A phenylalanine sits among acidic side chains on one helix of the target, a bacterial two-component response regulator. This helix, a second phenylalanine-bearing helix and nearby loops form the site for a 93-residue minibinder. All structures and binding outcomes here are computed predictions, with no experiment behind them.

Target sequence: MGNSLDQVVLLLAEDDDDDYFITVDALKEIGLDQCVRRVKDGEDLMNYLLHNPPYESPDSSPVPDLIFLDLNMPKKDGREALKEIKANESLKKIPIIIFTTSNSPDDIASTYKYGANSYIQKPDSFDQFISLFQTVQNYWLDKVKLPTSKN

Starting binder: MEELKKELEEFREEAISLARELRRIYEEHPEEAKEAYKKGFNLFIQQASIAKSVRKAIKEGDAEEAKELLEEIKEVLEEMRELLKNLKAKVGQ

Each design makes one mutation in the parent sequence, the best binder so far.

## K52H

Q: Binder K52, on helix 2, forms salt bridges with target D16 and D19 and rests against T101. What does K52H do?

A: Predicted affinity decreases. Histidine hydrogen-bonds to the same aspartates, but it is mostly uncharged, which probably makes it a poorer partner for this acidic patch.

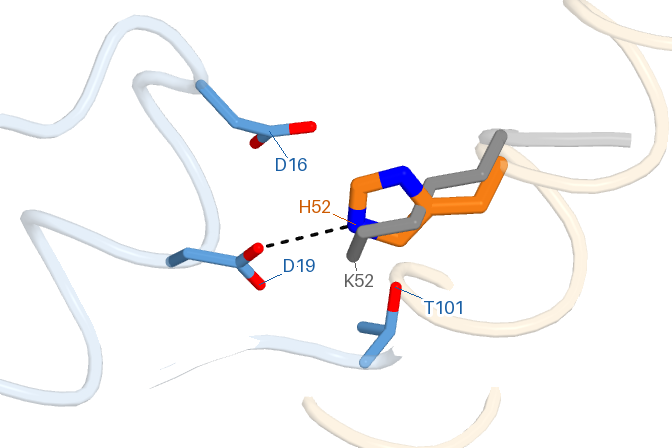
K52H near target D16, D19 and T101, with the old side chain gray, the new one orange and target residues blue. Dashes in these pictures mark polar contacts in a single prediction; the text counts only contacts that most of the models share.

## A48V

Q: Binder A48, on helix 2, lies against target D18. How does A48V fare?

A: Predicted binding is weaker. Valine still touches D18, but binder Q47 loses its hydrogen bond there, and K52 loses target D16 and T101. Branching close to the backbone may disturb these neighbors.

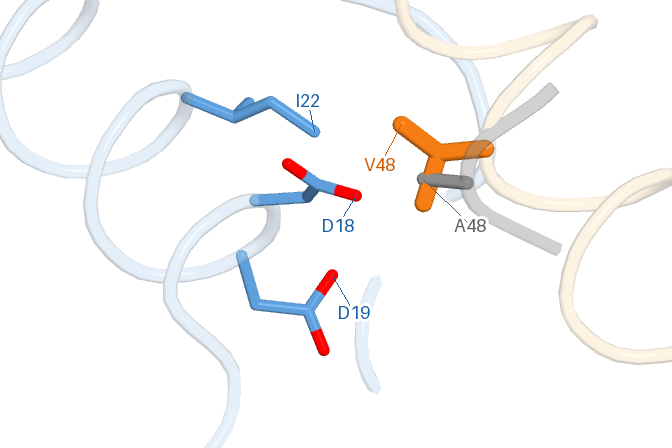
A48V with target D18, D19 and I22.

## R12N

Q: Binder R12, on helix 1, only grazes target D17 and D18. What follows from R12N?

A: Predicted affinity is about the same. Asparagine hydrogen-bonds to D18, perhaps offsetting the loss of a loosely placed charge.

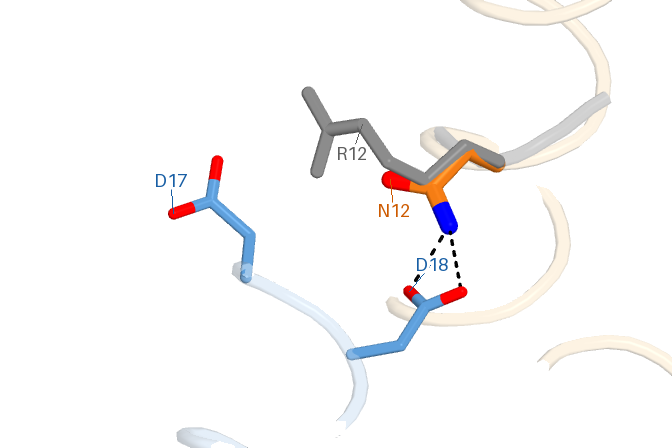
R12N beside target D17 and D18.

## R23K

Q: Binder R23, on helix 1, forms salt bridges with target D25 and E29, hydrogen-bonds to the D25 backbone and lies against the positive K28. What happens with R23K?

A: The mutation is predicted to impair binding. Lysine still pairs with D25 and stays near K28, but loses E29 and the backbone bond. Arginine's broad, forked tip seems better able to span these partners.

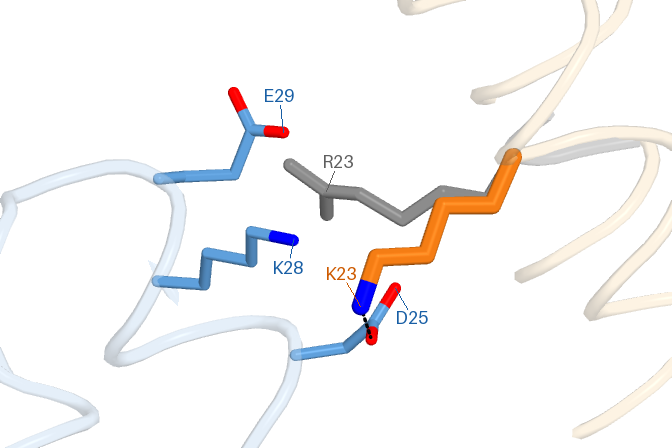
R23K with target D25, K28 and E29.

## R12H

Q: What does R12H make of binder R12's faint contact with target D17 and D18?

A: Predicted binding holds steady. Histidine hydrogen-bonds to D18, while binder K52 leaves target T101. As with asparagine, a neutral bond here appears to bring no net gain.

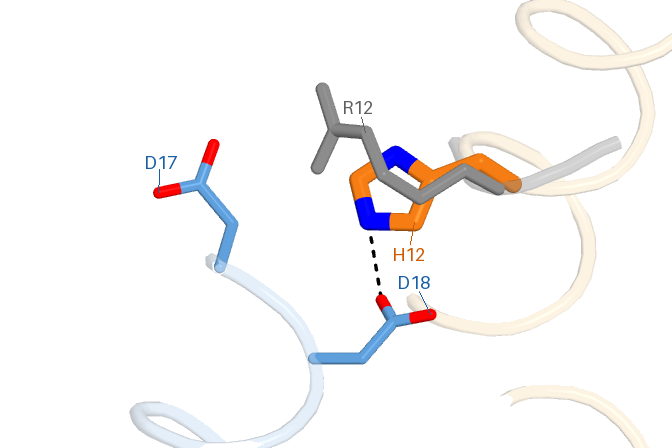
R12H beside target D17 and D18.

## I45S

Q: Binder I45, on helix 2, nestles among target I22, D124, S125, F126 and F129. What is the effect of I45S?

A: Predicted affinity decreases sharply. Serine touches S125 and hydrogen-bonds to the F126 backbone, but gives up the hydrophobic contacts. It probably leaves a largely nonpolar pocket unfilled.

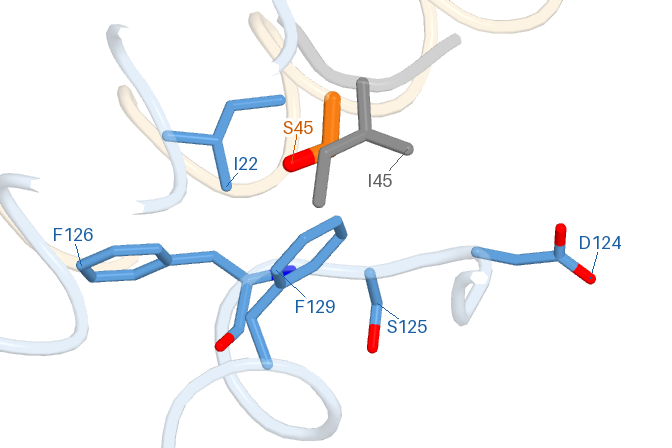
I45S among target I22, D124, S125, F126 and F129.

## A51I

Q: Binder A51, on helix 2, just brushes target D18. Does A51I matter?

A: Predicted affinity hardly moves. Isoleucine makes no more of D18, suggesting a peripheral position. Binder Q47 loses its bond to D18 and K52 leaves target T101, so those losses alone are unlikely to explain the A48V result.

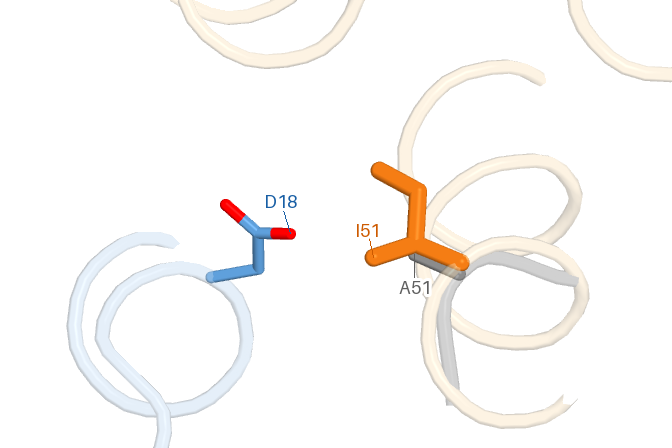
A51I near target D18.

## Y37T

Q: Binder Y37, on helix 2, hydrogen-bonds to target D25 and leans on F126. How does Y37T compare?

A: Predicted binding is essentially unchanged, although threonine makes no lasting contact with the target. Binder K38 settles against target D127 and binder F41 shifts from target F21 to I22, which may compensate.

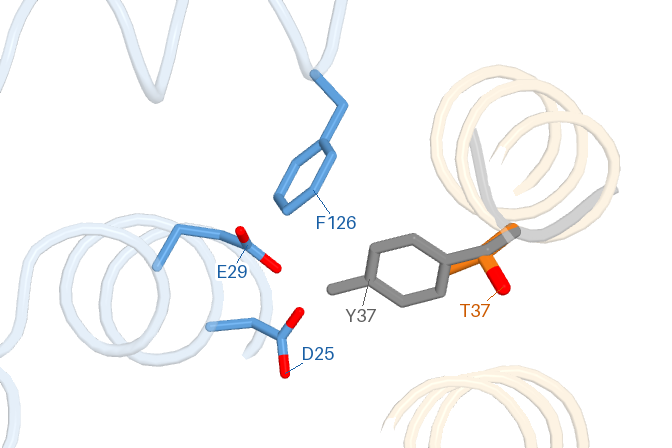
Y37T with target D25, E29 and F126.

## R20Q

Q: Binder R20, on helix 1, lies against target F21. What does R20Q change?

A: Very little in predicted affinity. Glutamine meets the same ring, so the contact apparently needs no positive charge.

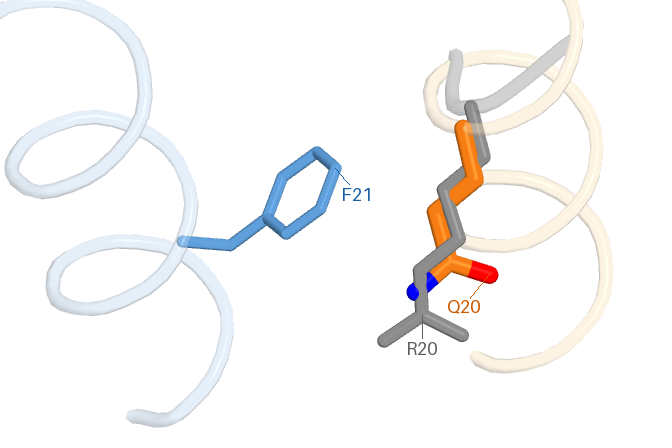
R20Q beside target F21.

## A48R

Q: Binder A48 offers target D18 only a methyl group. What happens with A48R?

A: Predicted binding stays level. Arginine touches target D18 and I22 and forms a salt bridge with D19, but contacts shift along helix 2, with binder I45 leaving target F126. Gains and losses may cancel. Since arginine fits, valine's difficulty is more likely shape than size.

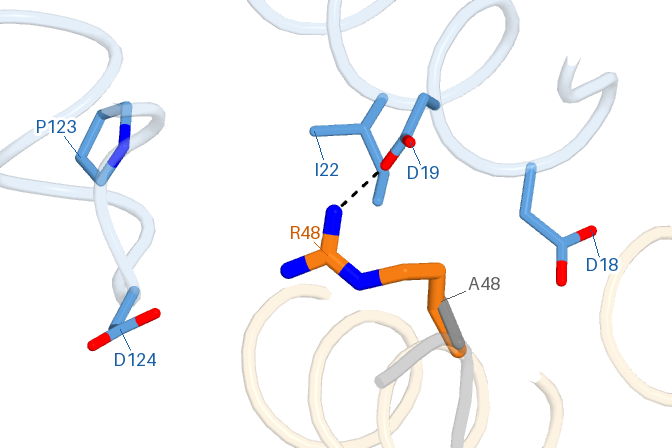
A48R with target D18, D19, I22, P123 and D124.

## R23L

Q: What does R23L do where binder R23 bridges target D25 and E29, next to K28?

A: Predicted binding is weaker. Leucine scarcely reaches D25 or K28, and binder I16 loses target F21. Like lysine, it lacks the E29 salt bridge and the backbone bond, pointing to their importance.

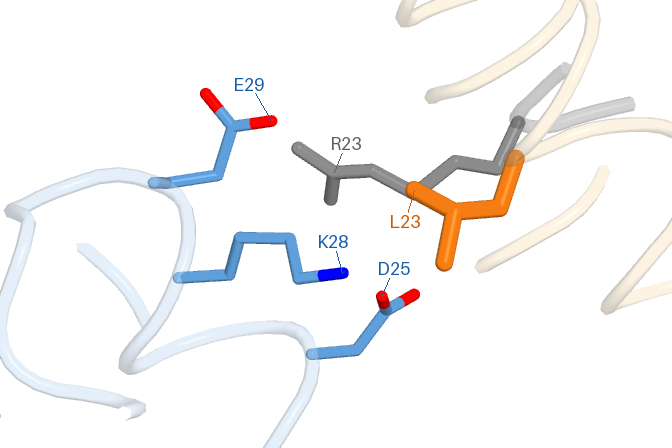
R23L with target D25, K28 and E29.

## R12K

Q: Binder R12 skims target D17 and D18. How does R12K fare?

A: Predicted affinity increases, and this design becomes the parent sequence. Lysine forms a salt bridge with D18, which arginine, asparagine and histidine do not, so a well-placed charge is the likely reason. Elsewhere, binder F41 trades target F21 for I22 and A26, binder K38 replaces I45 against target F126, and binder K52 loses target D16.

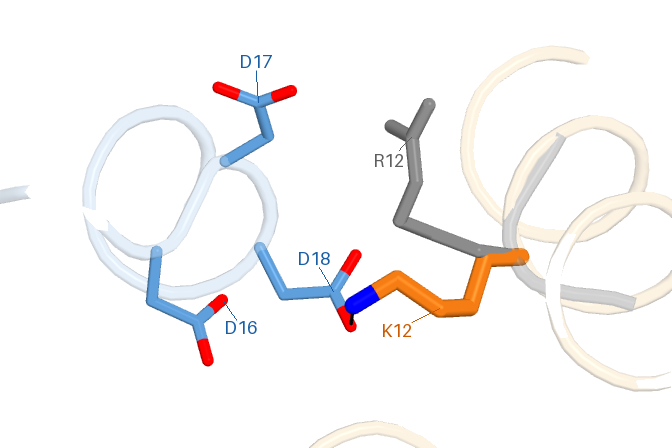
R12K near target D16, D17 and D18.

## F44M

Q: Binder F44, on helix 2, presses against target D18, F21 and I22. What does F44M do in the parent sequence, which now carries R12K?

A: It is predicted to improve binding and is carried forward. Methionine keeps D18 and I22 but leaves F21. Binder I16 now touches target D17, binder Y37 rests on target D25, and binder K52 regains target D16. A slimmer, flexible side chain may let both helices settle more closely.

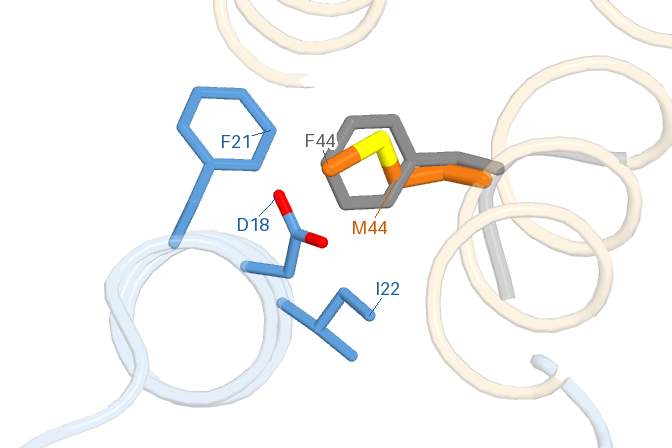
F44M with target D18, F21 and I22.

## Y37K

Q: In this parent sequence, binder Y37 hydrogen-bonds to target D25 and rests on it and F126. What comes of Y37K?

A: Predicted affinity is similar, so the parent sequence stays. Lysine forms a salt bridge with D25 and still touches F126, apparently an even exchange for tyrosine.

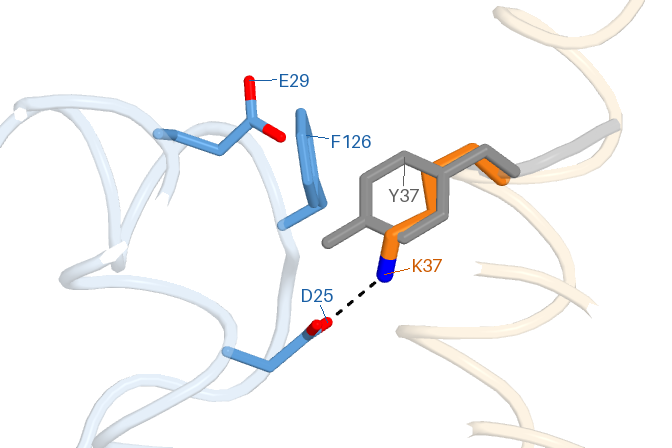
Y37K with target D25, E29 and F126.

## Y37Q

Q: How does Y37Q compare with binder Y37's hold on target D25 and F126?

A: Predicted binding shows no clear change. Glutamine keeps a hydrogen bond to D25 but lets go of F126. Together with threonine and lysine, it suggests a permissive position.

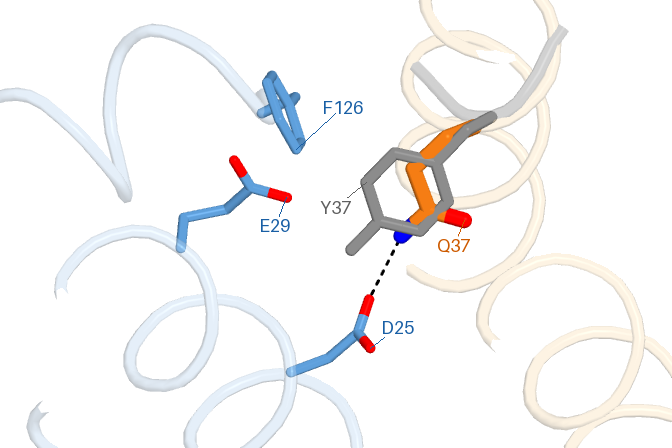
Y37Q with target D25, E29 and F126.

## M44K

Q: Binder M44 sits against target D18 and I22. What is the effect of M44K?

A: Predicted affinity stays about level, and methionine is retained. Lysine forms a salt bridge with D18 and lies along target F21 and I22. Both side chains are long and unbranched, so shape may matter more than charge here.

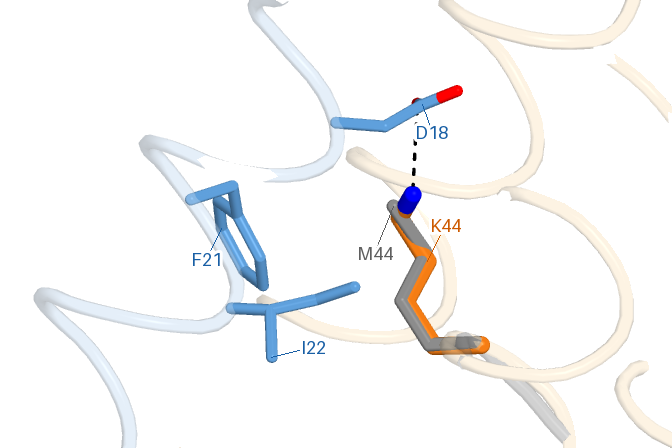
M44K with target D18, F21 and I22.

## A19M

Q: Binder A19, on helix 1, touches target F21. What does A19M do?

A: Predicted binding is much the same. Methionine meets the same ring without finding another partner, while binder I16 leaves target D17 and binder Y37 rests less closely on target D25. The added bulk seems to offer little.

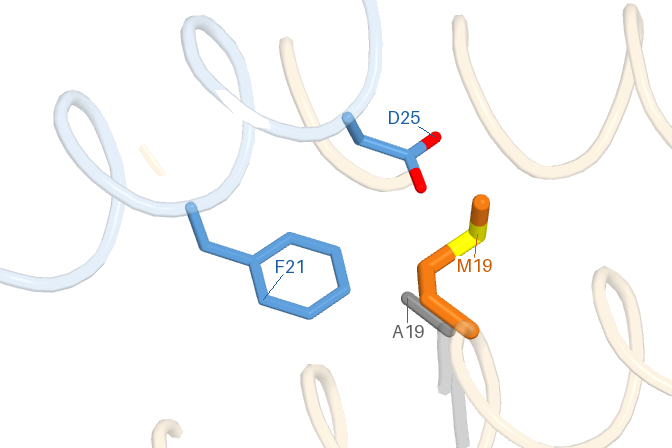
A19M near target F21 and D25.

## What the target favors

The best design is R12K+F44M, with a confidently modelled interface and predicted binding far stronger than that of the starting binder.

Final binder: MEELKKELEEFKEEAISLARELRRIYEEHPEEAKEAYKKGFNLMIQQASIAKSVRKAIKEGDAEEAKELLEEIKEVLEEMRELLKNLKAKVGQ

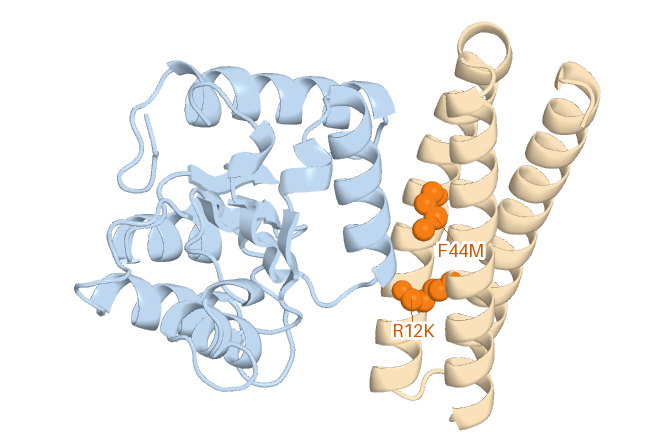
The final complex, with the target pale blue, the binder pale orange and side chains that differ from the start as orange spheres.

The predictions favor a hydrophobic center flanked by positive charges. At the center, binder I45 fills the space by target I22 and F129, and a small polar replacement is the costliest mutation tried. Binder F41, never mutated, lies against target I22, F126 and F129, while binder I16, A19 and R20 cover target F21. Binder position 44 does best with a long, flexible side chain, methionine or lysine.

Around this center, the predictions favor lysine at binder positions 12 and 52, facing target D16, D18 and D19, and arginine at 23, spanning target D25 and E29. They argue against histidine at 52, lysine or leucine at 23, and valine at 48. Binder positions 19, 20, 37 and 51 tolerate the mutations tried, and a new salt bridge at 37, 44 or 48 brings no predicted gain by itself.